# Reshaping a minibinder for a Gardnerella SCP domain protein

The target is a bacterial SCP orthologue domain-containing protein from Gardnerella: MAVILERDIERGKRAWLSWHEAALKICNSGIEQMQISSSVVQIAPADVALAVRYSLHLLENKAPGTGVEVRVAPWGAVKILEGPASDPHNLTPPDVIELDPEVWLRLSCGITSWNQEKQAGNISACGERDDLSDILPL

The starting design is an 88-residue minibinder: GRNLAGLSPEEFRSMLDSMRRLRRELARSDSPRAEALREELNRLIRAFVRKAAKLFGAEEEDFNPSAFSFRALDYLEREGLDLFRRAQ

The predicted pose of the binder on its target:
């Protein structure tokens, strides 16, 4: 099943761009990048869900594959990238990356970097492919 | 706490704790028991989503039941309790 329904793509794009715009305003007001959350930017959970699903849609298009599952629970998950060189036939389950919606949204928009979030302990990653810095921001 | 969207904070927390309990039991169970626990957990997730969607201002379809990990439950608890607190 697609991570976002066709009829929701335009709403998802607007939600993602609005989240980014609101986050930038908060950064300009002096709040630390790592403290930016959906409650701080005052975006309703339904719009956060759409923003997450839309940005995951962008991710799976940018880095297609089935080797890594990126979970942004509870709103969505996608599989990306090819399987590792050590398992060229995808004989094992995908590697898993899991992060909270606000962490993902900061990364997807470029508010924070992969290293910042990893050093803060905000990224759960298991497996060989545990670094998405080369394909972010979206 | 006050009810929000027909759900008290106590009921909300209780449902999340029940899902946590089932996930812990599932993690240490063998095949036939794991299958039954998975079915029970799925029923509870669906019941939770039906009650909680309104609280979050979301549709039931916005929730991804397959992504209800321990991290997801912690996120839902944090965000949901914050919504109850703001309603005071």
């Amino acid at each position: 099943m697609a991570v976002i329904l066709e009829r929701d793509i335009e709403r998802g794009k607007r939600a993602w761009l609005s989240w980014h715009e609101a986050a930038l305003k908060i950064c300009n007001s002096g709040i630390e990048q790592m403290q930016i959350s959906s409650s701080v930017v005052q975006i309703a959970p339904a719009d956060v869900a759409l923003a997450v699903r839309y940005s995951l849609h962008l991710l799976e298009n940018k880095a297609p594959g089935t080797g890594v599952e990126v979970r942004v629970a509870p709103w969505g998950a996608v599989k990306i990238l090819e399987g590792p060189a050590s398992d060229p036939h995808n004989l094992t389950p995908p590697d898993v990356i899991e992060l909270d919606p606000e962490v993902w949204l900061r990364l997807s928009c470029g508010i924070t970097s992969w290293n910042q979030e990893k050093q803060a302990g905000n990224i759960s990653a298991c497996g060989e492919r545990d670094d998405l810095s080369d394909i972010l921001p979206l | 706490g006050r009810n929000l969207a027909g759900l008290s904070p106590e009921e909300f927390r209780s449902m999340l704790d029940s899902m946590r309990r089932l996930r812990r039991e599932l993690a240490r169970s063998d095949s036939p028991r794991a299958e039954a626990l998975r079915e029970e957990l799925n029923r509870l997730i669906r019941a939770f989503v039906r009650k909680a969607a309104k609280l979050f201002g979301a549709e039931e379809e916005d929730f991804n039941p397959s992504a209800f990990s321990f991290r997801a439950l912690d996120y839902l608890e944090r965000e949901g309790l914050d919504l109850f607190r703001r309603a005071q």

All structures and binding effects here are predicted, not measured.

The site centres on a nonpolar patch formed by target Ala73, Pro74 and Trp75, with Pro45 and Ala46 nearby. The target's acidic Glu98, Asp100 and Glu102 lie along one edge, and its basic Arg53 along another. The binder covers this surface with the end of its second helix, a long loop and its third helix. All substitutions are in the binder, and the starting design is the first lead.

## Phe56 to Trp, Ala58 to Phe, Glu61 to Val, Phe68 to Trp

What do these substitutions do to predicted affinity? They lower it, so the starting design stays. Binder Trp56 and Phe58 both reach target Trp75, but the pose shifts. Binder Phe63 leaves that ring, and binder Asn64 loses its backbone hydrogen bond to target Pro74. The added bulk may unseat the loop.

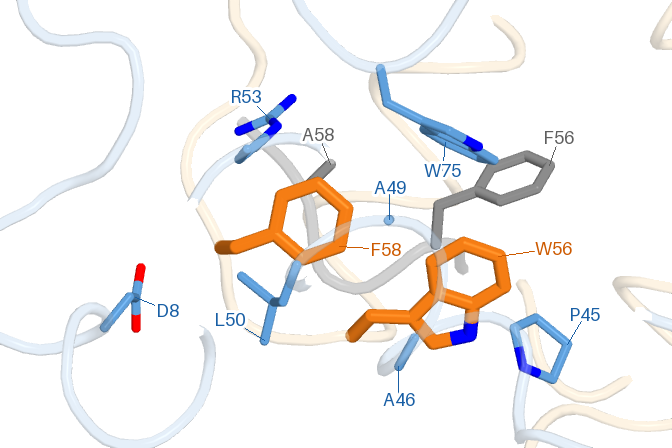
Ala58 to Phe and Phe56 to Trp near target Pro45, Arg53 and Trp75, with the old binder overlaid on the new pose (old side chains gray, new orange, target blue). Only one of the repeated predictions is pictured each time, with dashes for its possible hydrogen bonds; the description keeps to bonds found in a majority of the models.

## Gly57 to Tyr, Ser69 to Asn, Leu76 to Ile, Arg86 to Ser

Does this set help predicted binding, hurt it, or neither? It hurts badly and is dropped. In the current lead, binder Ser69 hydrogen-bonds to target Glu98, and binder Leu76 rests on target Pro74. Either fit may be disturbed, but the variant has no reliable pose to inspect.

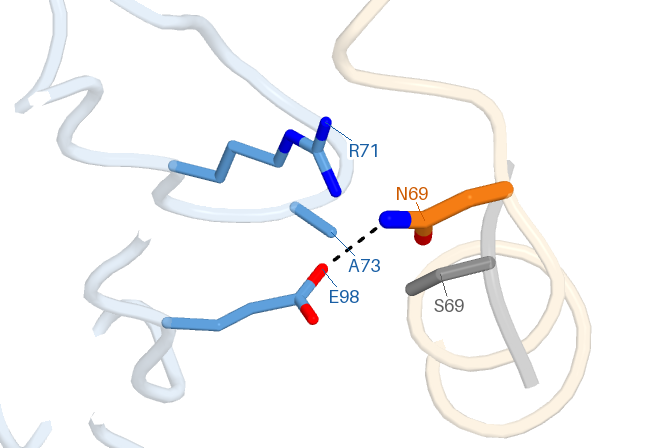
Ser69 to Asn beside target Arg71, Ala73 and Glu98.

## Ile45 to Val, Pro65 to Leu, Ala67 to His

Is this variant predicted to be affinity-enhancing, affinity-reducing or neutral? Affinity-enhancing, and it becomes the current lead. In the binder's loop, Ala67 lies against target Ala73, whereas histidine hydrogen-bonds to target Glu69 and leans on target Arg71. A polar ring plausibly suits these charged neighbours. Binder Val45 and Leu65 make no lasting target contact, though they could contribute by changing the binder's shape.

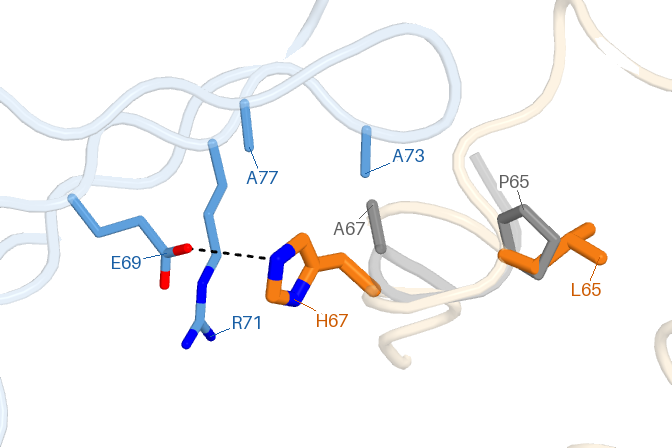
Ala67 to His and Pro65 to Leu, with target Glu69, Arg71 and Ala73.

## Asp62 to Ala, Arg71 to Tyr, Arg86 to Glu

Would this variant be expected to bind differently from the current lead? Yes, far more weakly, and it is set aside. Binder Asp62 gives up its salt bridge to target Arg53, as does binder Arg71 to target Asp100. The tyrosine still hydrogen-bonds to that aspartate, suggesting that neutral contacts are a poor replacement for paired charges here.

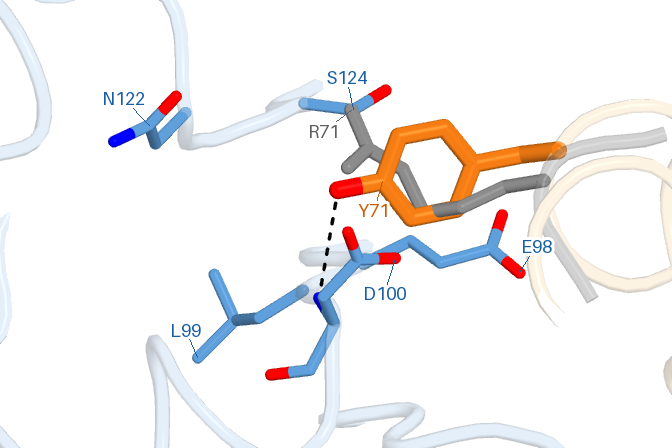
Arg71 to Tyr against target Glu98, Leu99 and Asp100.

## Glu79 to Val

What does this substitution do to computed affinity? It raises it, giving a new lead. Glu79, on the binder's third helix, sits close to the equally negative target Glu102. Valine carries no charge and only grazes target Ser38 and Pro45, so relief from repulsion is a likelier explanation than its own packing.

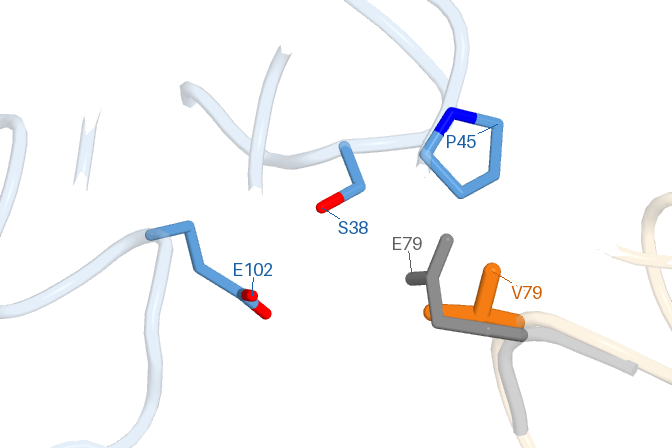
Glu79 to Val among target Ser38, Pro45 and Glu102.

## Phe56 to Tyr, Asp62 to Ser, Asn64 to Glu

Is this trio helpful, harmful or neutral for modelled binding? About neutral, so the current lead stays. Binder Tyr56 still meets target Pro45 but loses a backbone hydrogen bond to Ala46. Binder Ser62 trades the salt bridge with target Arg53 for contact with Trp75, while binder Glu64 keeps the backbone bond to target Pro74 and adds contact with Gly76. Gains and losses may cancel.

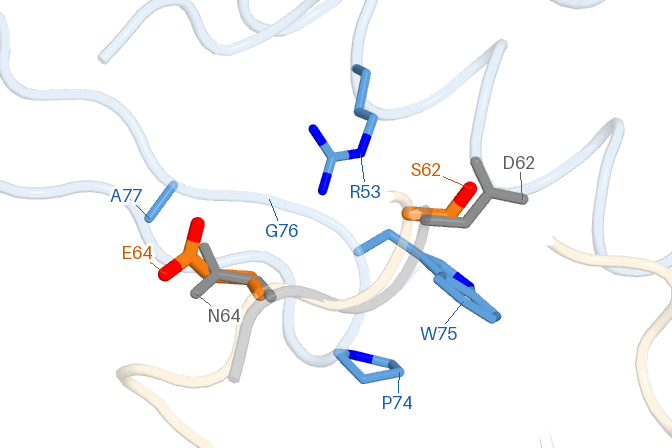
Asn64 to Glu and Asp62 to Ser near target Arg53, Pro74, Trp75 and Gly76.

## Phe56 to Ile, Gly57 to Asp, Ser69 to Ala, Tyr75 to Leu

Do these changes enhance, reduce or preserve predicted affinity? They reduce it sharply and are discarded. No dependable pose emerges. In the current lead, binder Tyr75 spans target Pro74, Trp75 and Pro101, a surface that leucine may cover poorly. Binder Ala69 also lacks the hydroxyl that serine offers target Glu98.

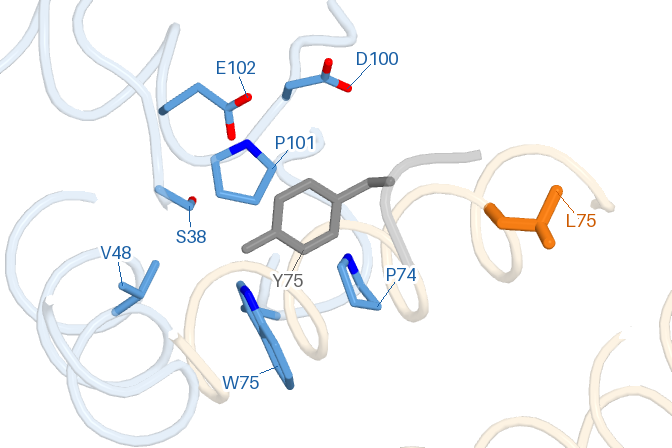
Tyr75 to Leu, overlaid on the earlier pose, with target Pro74, Trp75 and Pro101.

## Phe56 to Tyr, Ala58 to Phe, Leu76 to Phe, Leu83 to Phe

Would these aromatics change predicted binding? Yes, it becomes much weaker, and none is kept. Binder Phe58 and Phe76 both contact target Trp75, yet hydrogen bonds disappear between binder Asn64 and target Pro74, and between binder Ser69 and target Glu98. Crowding the central patch may pry the loop away.

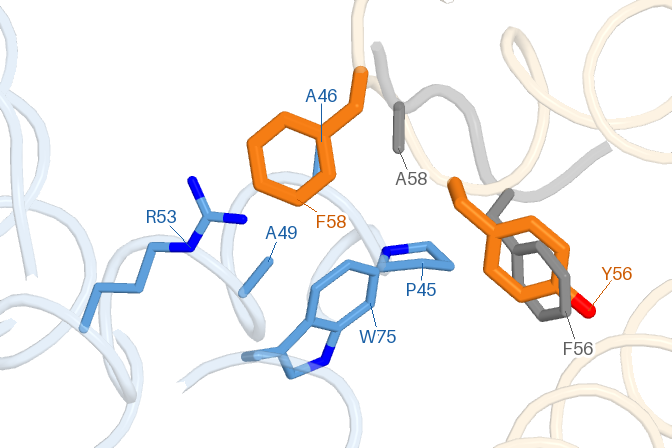
Phe56 to Tyr and Ala58 to Phe around target Pro45, Ala46 and Trp75.

## Val79 to Phe

What does phenylalanine here do to modelled affinity? It lowers it, so valine stays. The ring presses against target Ser38 and Pro45, which valine only brushes, but binder Ala72 loses contact with target Pro74. Extra bulk at the rim may shift the third helix on the central patch.

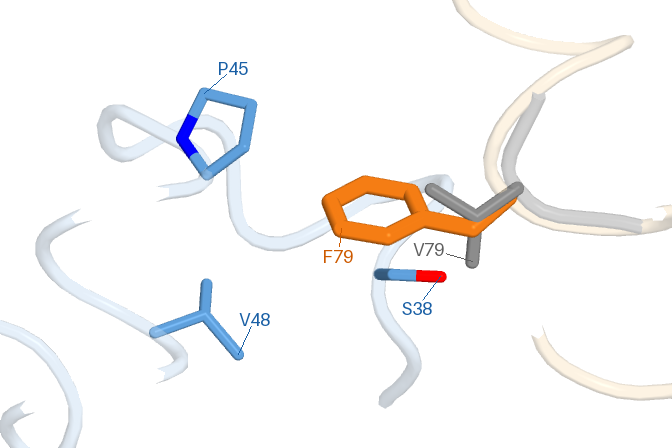
Val79 to Phe beside target Ser38, Pro45 and Val48.

## Glu35 to Arg, Glu59 to Arg, Asn64 to Asp, Asp82 to Glu

Do these substitutions help computed binding, hurt it, or neither? They help, and all enter the current lead. Binder Arg59 forms a new salt bridge with target Asp8, despite lying near target Arg7 and Arg11, and binder Glu61 now pairs with target Arg7. Binder Asp64 keeps the backbone bond to target Pro74 while settling against Trp75 and Gly76. Binder Arg35 and Glu82 have no stable target contact, so the loop changes seem the likelier cause, though neither is tested alone.

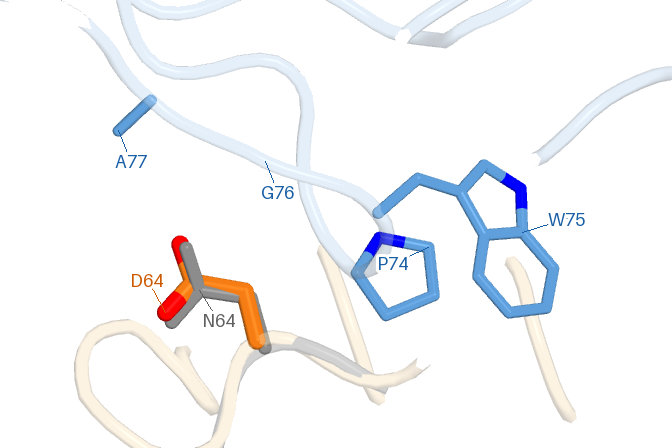
Asn64 to Asp alongside target Pro74, Trp75 and Gly76.

## Ser31 to Gly, Glu39 to Arg, Ala58 to Val

Is this variant predicted to enhance affinity, reduce it or be neutral? It is roughly neutral and is not adopted. Binder Val58 retains contact with target Ala46 and reaches Trp75, without evident benefit. The other changes lie on the binder's second helix and do not engage the target.

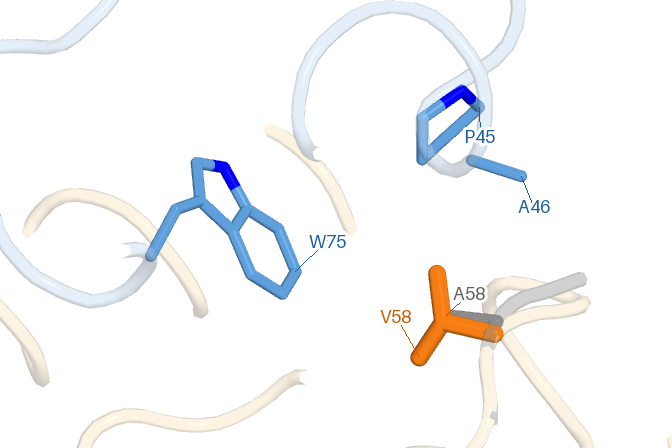
Ala58 to Val near target Pro45, Ala46 and Trp75.

## Ala58 to Gln, Glu61 to Lys, Phe63 to Tyr, Leu76 to Ala

Would this variant be expected to bind any differently? Yes, far more weakly, so the current lead stands. Its placement is uncertain, but the lead's contacts suggest reasons. Binder Lys61 puts a positive charge where glutamate pairs with target Arg7, and binder Ala76 offers much less surface to target Pro74.

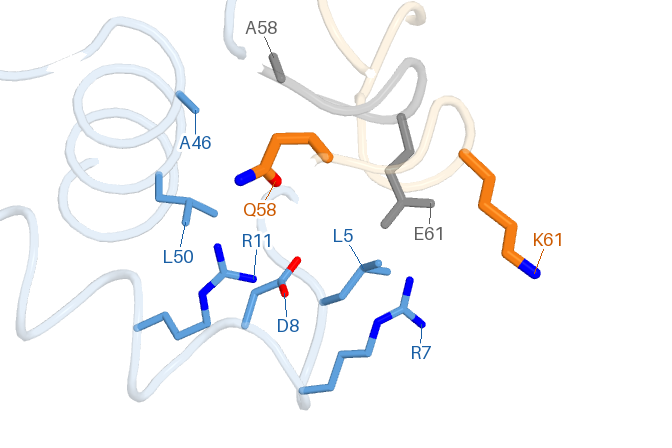
Ala58 to Gln and Glu61 to Lys, overlaid on the earlier pose, with target Arg7, Asp8 and Ala46.

## Arg23 to Leu, Asp64 to Val, His67 to Val, Arg71 to Ser

What does this set do to predicted affinity? It lowers it greatly and is dropped. There is no trustworthy pose, but valine cannot reproduce binder His67's side-chain hydrogen bonding near target Glu69, nor serine the salt bridge from binder Arg71 to target Asp100. Losing these polar anchors together probably matters.

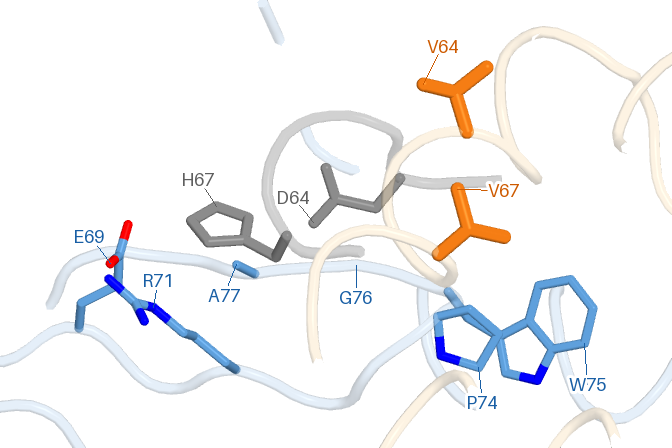
Asp64 to Val and His67 to Val, overlaid on the earlier pose, with target Glu69, Arg71 and Pro74.

## Lys54 to Pro, Ala58 to Val, Leu83 to Ile

Are these changes helpful, harmful or neutral for modelled binding? Essentially neutral, leaving the current lead in place. Binder Val58 again adds contact with target Trp75. Binder Ile83 skims target Pro45 just as leucine does, and binder position 54 has no persistent partner on the target.

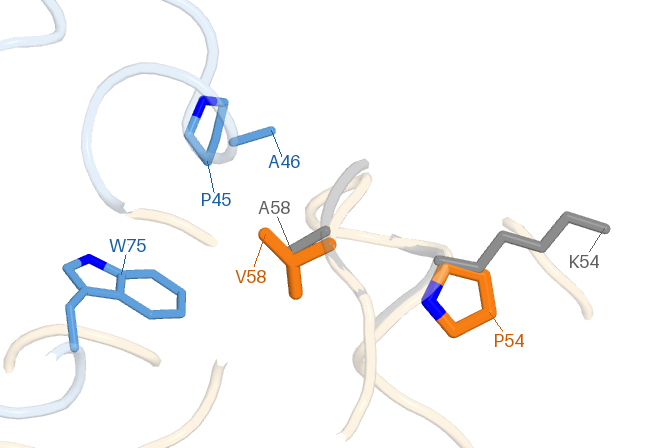
Ala58 to Val and Lys54 to Pro, with target Pro45, Ala46 and Trp75.

## Glu25 to Ala, Leu44 to Ala, Ala58 to Val

Does this variant enhance, reduce or preserve computed affinity? It roughly preserves it and is not carried forward. Neither new alanine engages the target, and binder Val58 reaches target Trp75 as before. Binder Tyr75 gains a hydrogen bond to target Glu102 while binder Val79 slips off target Pro45, perhaps an even trade.

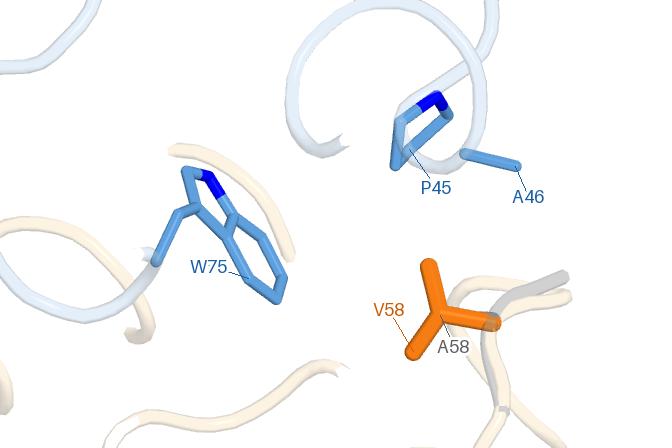
Ala58 to Val beside target Pro45, Ala46 and Trp75.

## Phe63 to His, Arg71 to Gln, Leu83 to Met

Would these substitutions alter predicted binding? Yes, it is far weaker, and they are rejected. The variant cannot be placed reliably. Binder Gln71 lacks the charge to pair with target Asp100, and binder His63 is more polar than the phenylalanine that rests on target Trp75. Either could contribute.

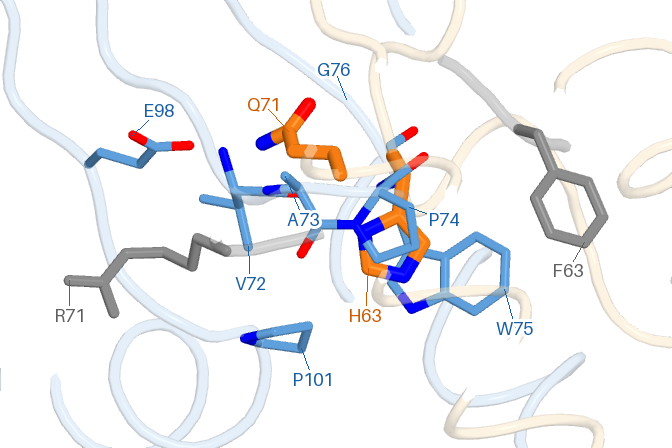
Arg71 to Gln and Phe63 to His, overlaid on the earlier pose, with target Pro74, Trp75 and Glu98.

## The resulting design

The best design combines Glu35 to Arg, Ile45 to Val, Glu59 to Arg, Asn64 to Asp, Pro65 to Leu, Ala67 to His, Glu79 to Val and Asp82 to Glu. It is predicted to bind far better than the starting design, with a confidently modelled interface.

Its sequence is: GRNLAGLSPEEFRSMLDSMRRLRRELARSDSPRARALREELNRLVRAFVRKAAKLFGAREEDFDLSHFSFRALDYLERVGLELFRRAQ

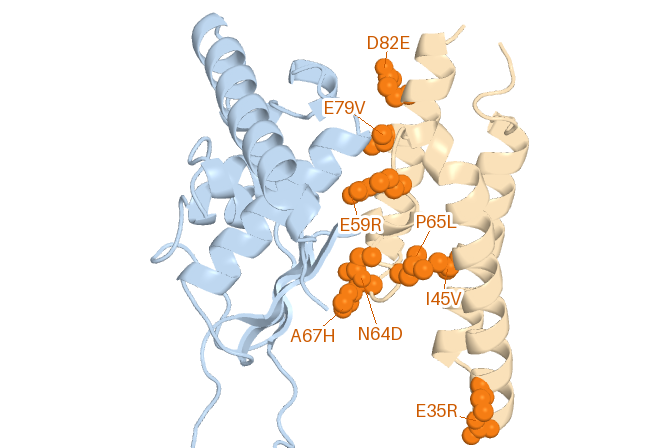
The final complex, with the target pale blue, the binder pale orange and side chains that differ from the start as orange spheres.

## What this target wants from a binder

The predictions favor close, uncrowded packing over target Pro74 and Trp75, supplied by the binder's aromatic Phe63 and Tyr75, small Ala72 and aliphatic Leu76. Binder Asp64 adds a backbone hydrogen bond there, while binder Phe56 and a small residue at 58 cover target Pro45 and Ala46.

Around that core, they favor complementary polar groups. Binder Arg71 and Arg78 supply positive charge to the edge formed by target Asp100 and Glu102. Binder His67 and Ser69 hydrogen-bond to target Glu69 and Glu98, and binder Arg59 and Glu61 pair with target Asp8 and Arg7. At binder position 79, the only one tested alone, compact valine is preferred to both glutamate and phenylalanine.

The predictions discourage a large ring at binder position 58, and every variant replacing binder Phe63, Ser69, Arg71, Tyr75 or Leu76 fares far worse, although always with other changes alongside. Above all, they argue against adding bulk at the cost of existing hydrogen bonds, or removing the positive charge that faces the target's acidic edge.